# Substitutions in a minibinder against Immunity protein 26

The target was Immunity protein 26 from Bacteroidota.

Target sequence: MGKQRRAIGDFLKINLSNGKIGYARVLKMASVAIYDFMTNDVADVSEIAQREVLFIVAVYDDVITSGRWQKIGKLPLEDKFEQLPVKFIQDALDPNSFELYDPNSGKIEKTQKNKCIGLERASVWEGEHVEERIVDYYLGRPNIWVEEMKIK

Starting binder: MKEFRPPLNLSTIKNFARQVIEEVRESGKLEEAPKNIDALAKRVLEKIAEEYPGFPSFNPKFRKVFYHQIKKILKRLLQ

In silico complex, binder last:
Amino acid sequence: MGKQRRAIGDFLKINLSNGKIGYARVLKMASVAIYDFMTNDVADVSEIAQREVLFIVAVYDDVITSGRWQKIGKLPLEDKFEQLPVKFIQDALDPNSFELYDPNSGKIEKTQKNKCIGLERASVWEGEHVEERIVDYYLGRPNIWVEEMKIK
Amino acid sequence: MKEFRPPLNLSTIKNFARQVIEEVRESGKLEEAPKNIDALAKRVLEKIAEEYPGFPSFNPKFRKVFYHQIKKILKRLLQ
């Protein structure tokens, strides 16, 4: 039995706690895009690729290597995924100090709070927390981890 | 309450850094700590690995960013 390895452009199926299936796309820099698409049965990758992206976050490799999120196909990455979104850093000791982290270049630059609104905090997610975030989205309720990760 | 563990970020890293500094204080080696920032940062990474076991094998470029931020936090806490 072969183990799954992370490969850019892979589609992953995610078995959600509500009994439905969500979908992810493997990106560079240990990131995944989560699609706004939830189905009862596994969809074709060409259909999944046409859906909008809910969010892009870094996730530990064990979601893939353990088989928790299963590979279901691969397509070349679309141009929209060539550049990952920038993330914000709120200083750990001074909550009024902000930086932008660009995962594409590795650059960190000082910024102001208003430039961080709408961005993901620089962080690494566990698979079960991503799954909870997906389910909360479809239930129309706040996700505890998203709320914890907002600007403080 | 015991299950609250947010995605790993710089706020959670600060808590591990404080733990490492407290260990150094308890061992009576606080005066030497600024000379050993790299060793302290590696100790912080060990504590992170205990709570976030996926982190040690995580993307090296991302881990490098966290490592540099750990050293920055340690230097500021030791001032």
């Amino acid at each position: 039995m072969g183990k799954q390895r992370r490969a850019i452009g892979d589609f992953l199926k995610i078995n959600l706690s509500n009994g439905k299936i969500g979908y992810a796309r493997v990106l560079k820099m240990a990131s995944v895009a989560i699609y706004d698409f939830m189905t009862n049965d596994v969809a074709d990758v060409s259909e999944i690729a046409q859906r909008e992206v809910l969010f892009i976050v870094a996730v530990y490799d064990d979601v893939i290597t353990s088989g928790r999120w299963q590979k279901i196909g691969k397509l070349p990455l679309e141009d929209k995924f060539e550049q990952l979104p920038v993330k914000f850093i709120q200083d750990a000791l001074d909550p009024n100090s902000f930086e932008l982290y660009d995962p594409n270049s590795g650059k960190i630059e000082k910024t102001q709070k208003n430039k961080c609104i709408g961005l993901e905090r620089a962080s690494v997610w566990e698979g079960e927390h991503v799954e909870e975030r997906i389910v909360d989205y479809y239930l129309g309720r706040p996700n505890i981890w998203v709320e914890e990760m907002k600007i403080k | 309450m015991k299950e609250f563990r947010p995605p790993l970020n710089l706020s959670t890293i600060k808590n591990f850094a404080r733990q490492v500094i407290e260990e150094v204080r308890e061992s009576g080696k606080l005066e030497e700590a600024p000379k050993n920032i790299d060793a302290l940062a590696k100790r912080v990474l060990e504590k992170i690995a205990e709570e976030y076991p996926g982190f040690p094998s995580f993307n090296p470029k991302f881990r490098k960013v966290f490592y540099h931020q750990i050293k920055k936090i340690l230097k500021r806490l030791l001032q």

All structures and binding changes described here were predicted by computation, not measured.

## Glu3→Lys

The binder substitution Glu3→Lys was predicted to be tolerated. Glu3 had grazed target Trp145, whereas Lys3 hydrogen-bonded through its backbone to target His129. Binder Phe4 meanwhile lost its packing against target Ile144, Trp145 and Glu148, perhaps offsetting the gain. The starting design remained the incumbent, the best so far.

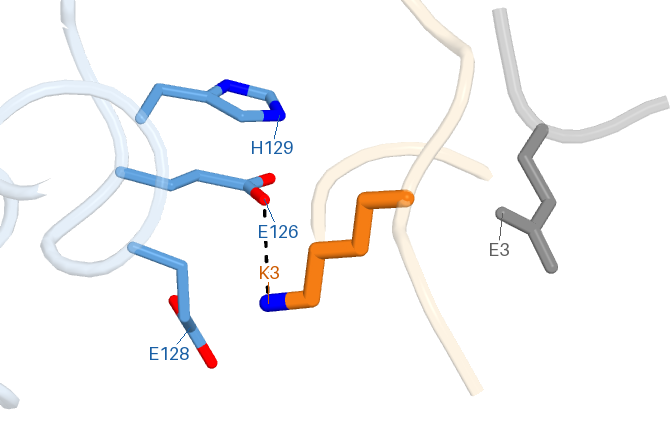
Glu3→Lys near target Glu126, Glu128 and His129, with the old side chain in gray, the new in orange and target residues in blue. Dashes in these pictures mark polar contacts in a single prediction; the description keeps to bonds found in a majority of the models.

## Phe16→Tyr

Phe16→Tyr left the modelled interaction essentially unchanged. Neither ring made lasting contact with the target from this position in the first helix, and the substitution was not kept.

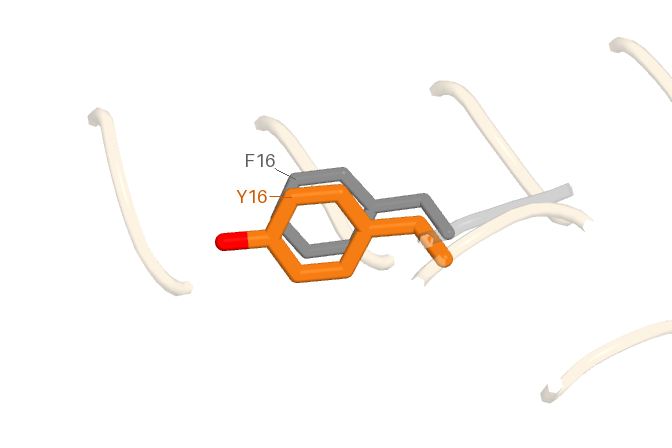
Phe16→Tyr, with no target residue near enough to show.

## Pro7→Tyr, Asn9→Val and Tyr52→Asn

Together, Pro7→Tyr, Asn9→Val and Tyr52→Asn were predicted to be severely damaging. In the binder's N-terminal loop, Pro7 had rested against target Trp125, Trp145 and Met149, and Asn9 against target Arg121, Ser123 and Met149. Binder Tyr52 had been peripheral. The mutant could not be placed reliably on the target, so the cause was uncertain, though losing a compact, rigid proline beside aromatic rings was a plausible contributor. The incumbent stood.

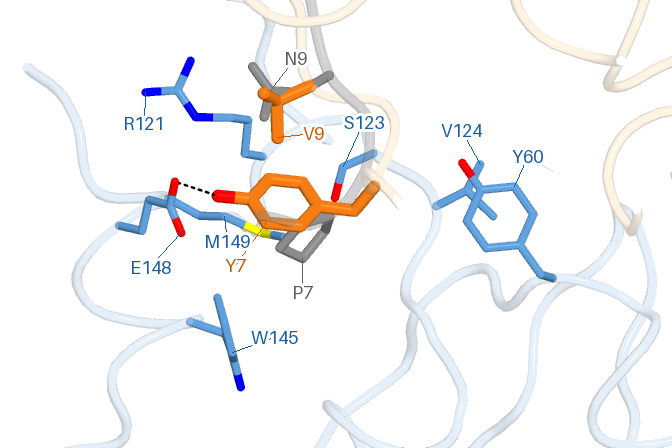
Pro7→Tyr and Asn9→Val, with target residues including Arg121, Ser123, Trp145 and Met149.

## Leu30→Val, Phe58→Leu and Gln69→Val

The calculation disfavored the combination of Leu30→Val, Phe58→Leu and Gln69→Val. Binder Leu58 kept the phenylalanine's contacts with target Tyr60 and Val124 but lost Ala30 and Val59. Binder position 69 only brushed the target before and after, and position 30 had no lasting contact. New interactions elsewhere, including binder Phe66 against target Val124, did not rescue the mutant, and it was dropped.

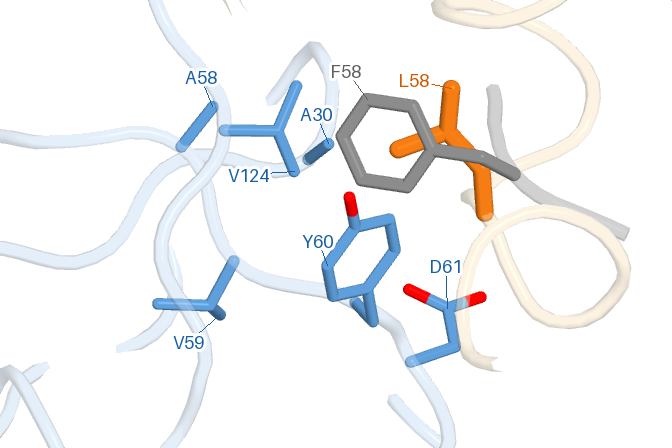
Phe58→Leu beside target Ala30, Val59, Tyr60 and Val124.

## Ile13→Val

Ile13→Val was predicted to be advantageous. Neither side chain held the target, but binder Lys2 gained a salt bridge to target Glu128, and binder Gln69 settled against target Ile108. Removing a methylene from the first helix may have adjusted the binder's packing and so acted indirectly. This mutant became the incumbent.

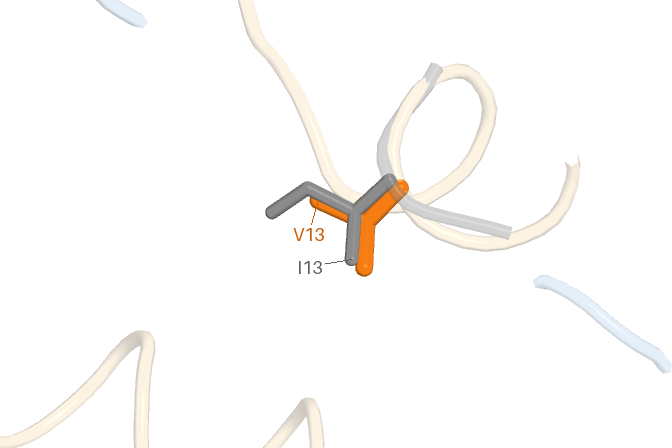
Ile13→Val, with no target residue within drawing range.

## Phe62→Val

With Phe62→Val, the calculation registered little change. The ring, in the third helix, had packed against target Tyr101 and Val124, which valine only skimmed. Binder Phe58 gained contact with target Val59, while the salt bridge from binder Lys2 was among the losses. A large aromatic group appeared dispensable here, but the incumbent stayed.

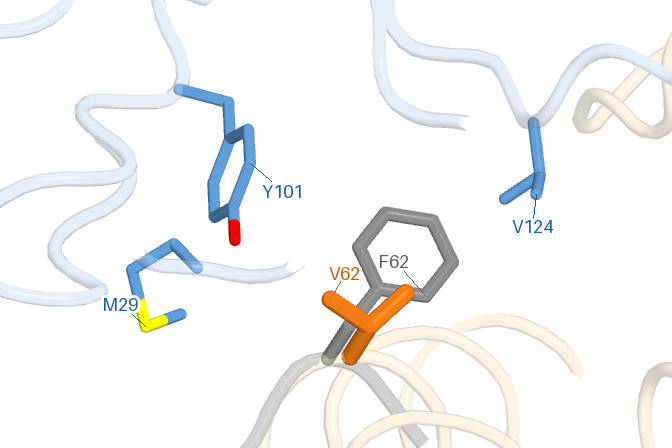
Phe62→Val facing target Met29, Tyr101 and Val124.

## Glu3→Lys, Ser11→Asp and Phe62→Val

When Glu3→Lys, Ser11→Asp and Phe62→Val were combined, the modelled interaction got stronger. Binder Lys3 again formed its backbone hydrogen bond to target His129, and binder Phe4 again lost its packing. As Val62 drew back from target Val124, binder Phe66 gained contact with it. Asp11, like the serine, only grazed target Ala92 and Arg121, although its charge complemented the arginine.

The other two substitutions had each been neutral earlier, but Asp11 was never tested alone, so the benefit could have been collective. All three were carried forward.

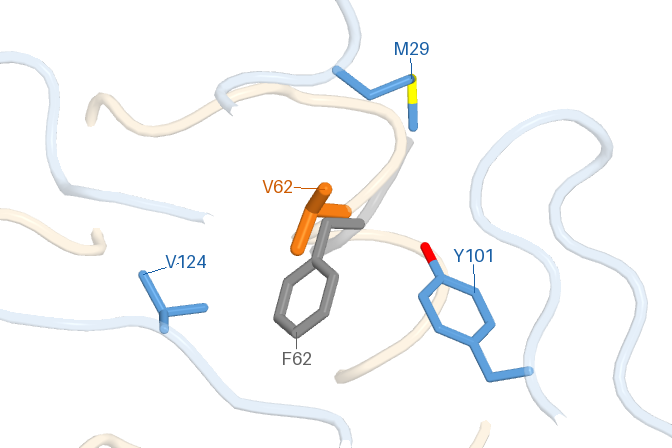
Phe62→Val, one of the combined substitutions, with target Met29, Tyr101 and Val124.

## Glu51→Asp and Gln69→Val

The pair Glu51→Asp and Gln69→Val was expected to hurt greatly. Binder position 51 had no lasting target contact with either acid. Gln69 had packed against target Ile108, which the shorter valine hardly reached. Valine also suits helices less well than glutamine, but the small contact change did not explain so large a decline. Neither substitution was kept.

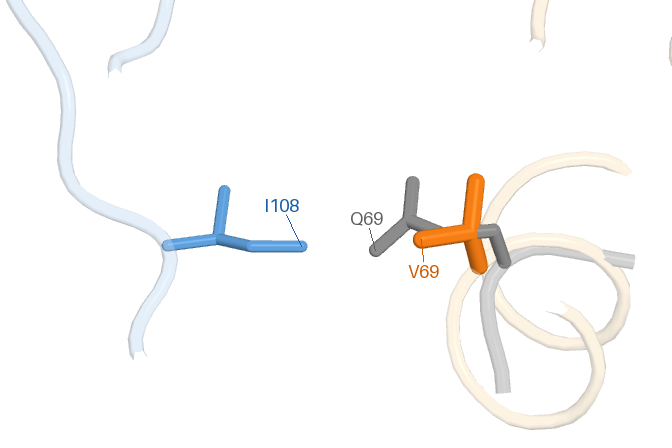
Gln69→Val opposite target Ile108.

## Arg18→Asp, Asn36→Gln and Lys61→Gly

Arg18→Asp, Asn36→Gln and Lys61→Gly weakened the modelled interaction. Glycine removed the binder side chain that had lain against target Met29, and may have loosened the third helix. Asp18 lost the arginine's faint contact with target Leu93, while binder position 36 remained out of contact. Binder Asp11 gained a salt bridge to target Arg121, but binder Lys14 lost its hydrogen bond to the target's Ala92 backbone. The mutant was set aside.

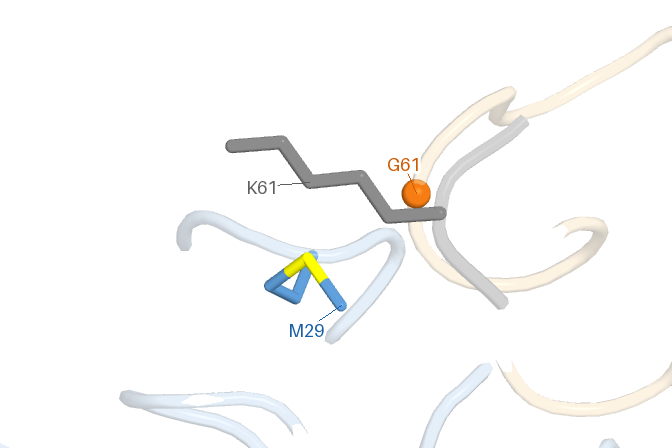
Lys61→Gly beside target Met29.

## Arg5→Tyr and Phe58→Leu

Arg5→Tyr with Phe58→Leu was favored by the calculation. Binder Arg5 had by then only skirted target His129 and Trp145. Tyr5 packed against target Glu126 and His129, hydrogen-bonding to the former and, through its backbone, to the latter. Tyrosine offers both a flat surface and a polar tip, a reasonable match for this patch. Nearby, binder Lys3 gained a salt bridge to target Glu128.

Binder Leu58 retained target Tyr60 and Val124, and its presence here suggested that leucine was not inherently harmful. Both substitutions entered the incumbent.

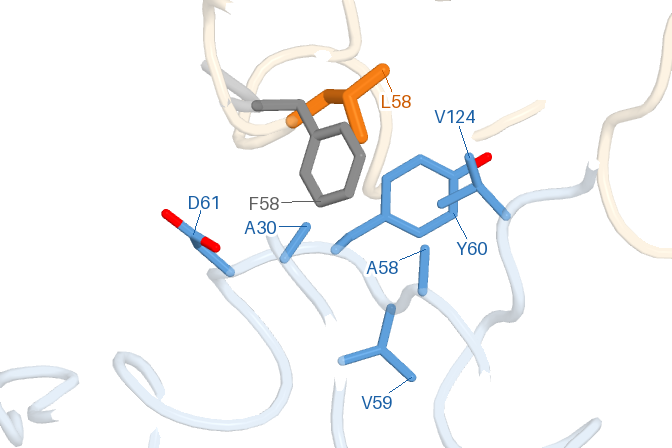
Phe58→Leu among target Ala30, Val59, Tyr60 and Val124.

## Phe4→Asn and Tyr5→Arg

Phe4→Asn and Tyr5→Arg were jointly predicted to be tolerated. Binder position 4 only brushed target Trp145 either way. Arg5 gave up the ring's packing but formed a salt bridge to target Glu126 and kept the backbone bond to target His129. Either residue could apparently serve at position 5, which cautioned against crediting tyrosine alone for the preceding gain. The incumbent was retained.

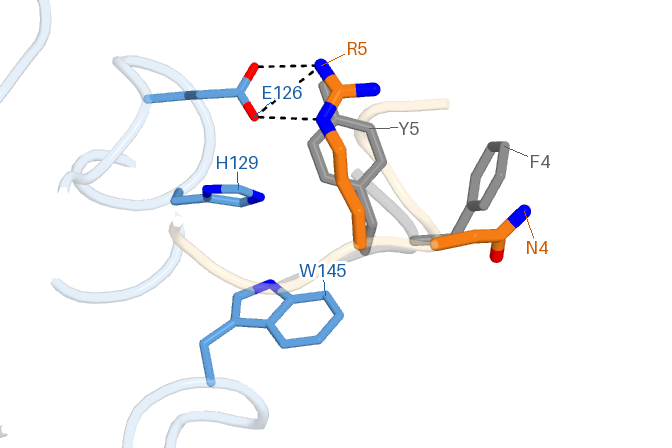
Tyr5→Arg and Phe4→Asn with target Glu126, His129 and Trp145.

## Pro6→Leu and Asn9→Tyr

After Pro6→Leu and Asn9→Tyr, the modelled interaction became much weaker. Binder Leu6 added target Glu148 to the proline's contact with Trp145, and Tyr9 touched the same target residues as asparagine. However, binder Lys3 lost its salt bridge to target Glu128 and its packing on Glu128 and His129. Greater bulk or the loss of proline's rigidity may have shifted the loop. The mutant was discarded.

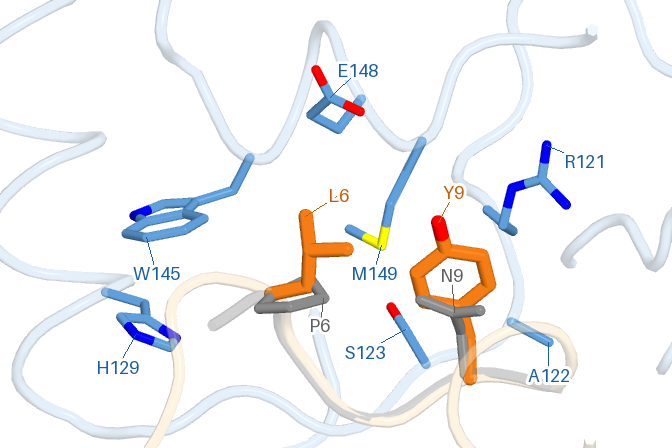
Asn9→Tyr and Pro6→Leu near target Arg121, Ser123, Trp145, Glu148 and Met149.

## Ile73→Tyr

Ile73→Tyr was predicted to be damaging. The isoleucine, in the third helix, had grazed target Leu93. Tyrosine packed against target Ala92 and Leu93 and hydrogen-bonded to the Ala92 backbone, while binder Lys72 gained a salt bridge to target Asp91. Yet binder Lys14 lost its own bond to Ala92, suggesting that the ring intruded on an already occupied site. Isoleucine stayed.

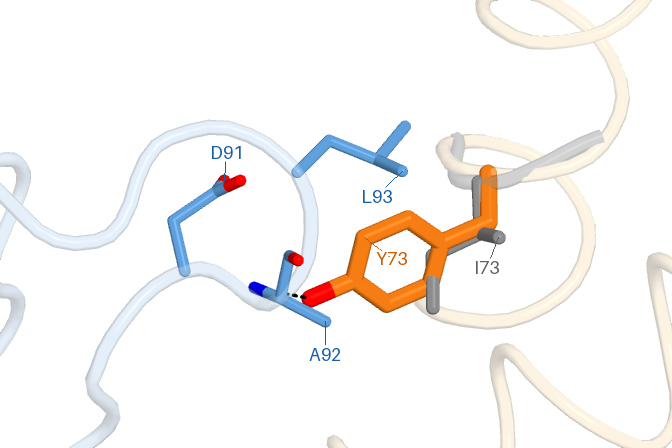
Ile73→Tyr against target Asp91, Ala92 and Leu93.

## Phe4→Asn

On its own, Phe4→Asn made no appreciable difference to the prediction. Both side chains merely skimmed target Trp145, so the ring seemed to contribute little by this stage. The incumbent was unchanged.

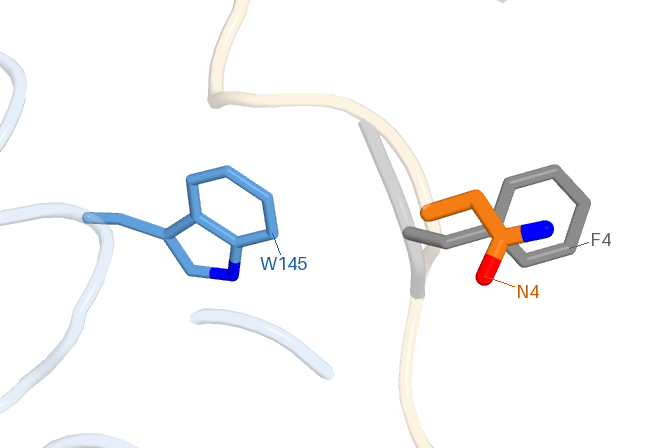
Phe4→Asn next to target Trp145.

## Tyr5→Arg, Ile73→Tyr and Lys75→Arg

The mutant carrying Tyr5→Arg, Ile73→Tyr and Lys75→Arg was disfavored by the calculation. Binder Arg5 kept only the backbone bond to target His129, and binder Lys3 lost its salt bridges to target Glu126 and Glu128. Tyr73 again engaged target Ala92 and Leu93, while binder position 75 had no lasting contact. Tyr73, unfavorable alone, was a likely contributor. None was adopted.

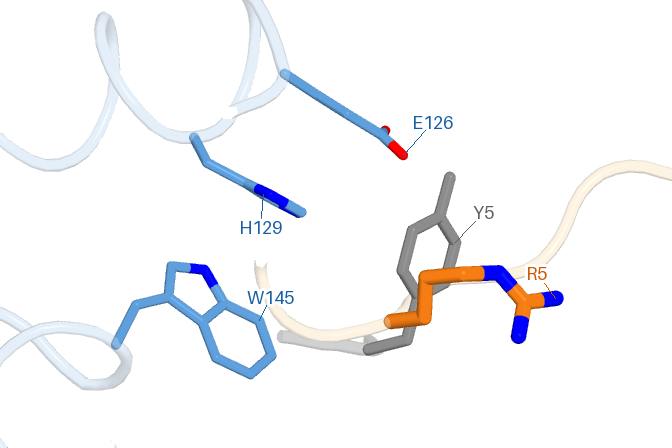
Tyr5→Arg with target Glu126, His129 and Trp145.

## Pro6→Glu and Lys14→Glu

Pro6→Glu and Lys14→Glu were together expected to hurt. Each preserved its packing but brought like charges close: binder Glu6 to target Glu148, and binder Glu14 to target Asp91. Glu14 hydrogen-bonded to the backbone of target Leu93 instead of Ala92, and binder Lys3 lost both salt bridges. Repulsion from the acidic target surface was a plausible cause, and the incumbent stood.

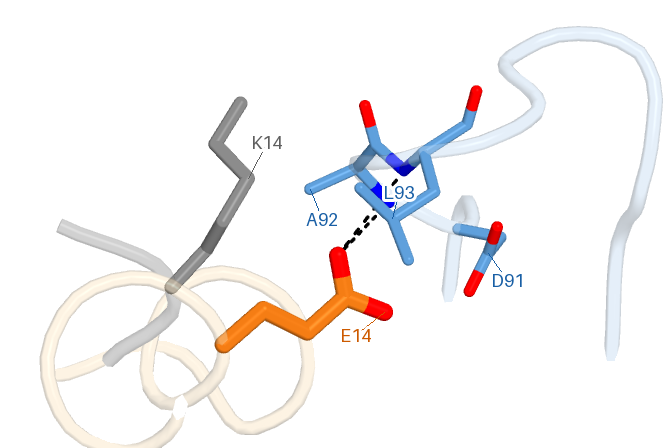
Lys14→Glu beside target Asp91, Ala92 and Leu93.

## Ser57→Asn, Asn59→Asp and Ile73→Tyr

Ser57→Asn, Asn59→Asp and Ile73→Tyr gave a weaker modelled interaction. Binder Ser57 had nestled against target Asp61 and Asp62 and hydrogen-bonded to both backbones. The larger asparagine kept only the backbone-to-backbone bond with Asp61. Binder Asp59 preserved contact with target Ala30. Tyr73 packed on target Leu93, and binder Lys14 again lost its bond to target Ala92. With Tyr73 present, the cost of the loop substitutions could not be separated, and the mutant was dropped.

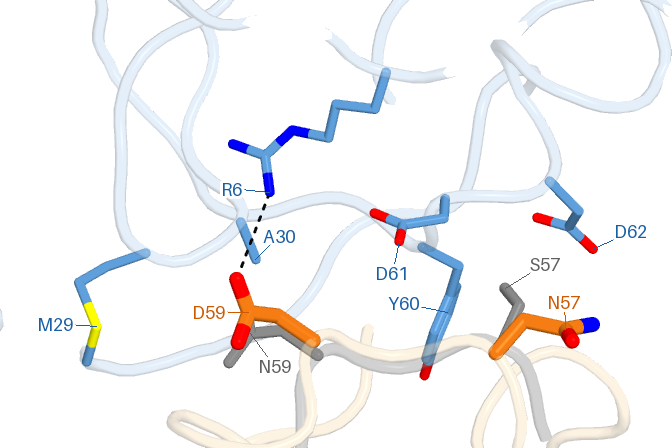
Ser57→Asn and Asn59→Asp near target Met29, Ala30, Tyr60, Asp61 and Asp62.

## The resulting design

The best design carried Glu3→Lys, Arg5→Tyr, Ser11→Asp, Ile13→Val, Phe58→Leu and Phe62→Val. The calculation strongly favored it over the start and modelled its interface with confidence.

Final binder: MKKFYPPLNLDTVKNFARQVIEEVRESGKLEEAPKNIDALAKRVLEKIAEEYPGFPSLNPKVRKVFYHQIKKILKRLLQ

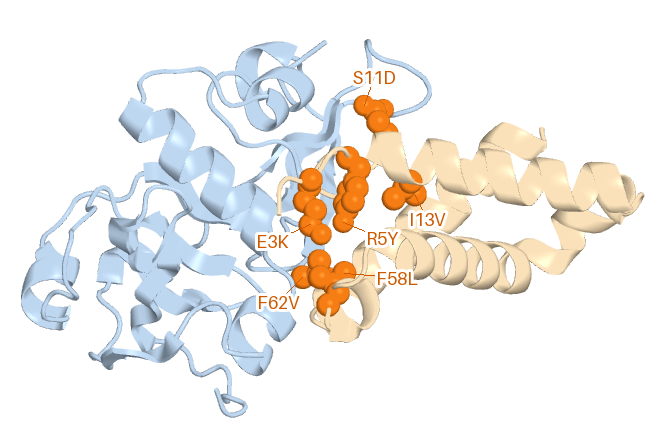
The final complex, with the target pale blue, the binder pale orange and the substituted side chains as orange spheres.

## What the target wants from a binder

In the N-terminal loop, the predictions favored Lys3 beside target Glu126 and Glu128, and tyrosine, or possibly arginine, at position 5 near target Glu126 and His129. Binder Pro6 and Pro7 covered the patch around target Trp145, Leu8 paired backbones with target Val124, and Asn9 lay against target Arg121, Ser123 and Met149. Just beyond, binder Asp11 formed salt bridges with target Arg121 and Lys152.

Along the helices, the favored design placed Leu10 on target Ile89, Lys14 on target Ala92 and Leu93, and Gln69 on target Ile108. Binder Lys72 and Arg76 met target Glu99 and Asp91, respectively. Small, polar Ser57 fitted the target backbone at Asp61 and Asp62. Aliphatic side chains sufficed at binder positions 58 and 62, and valine was preferred to isoleucine at 13.

The clearest substitution to avoid was tyrosine at binder position 73, whose added contacts accompanied a weaker prediction. On evidence from combined substitutions only, the predictions also discouraged replacing Pro6, Pro7 or Asn9, shortening Lys61 or Gln69, and placing acids near target Asp91 and Glu148.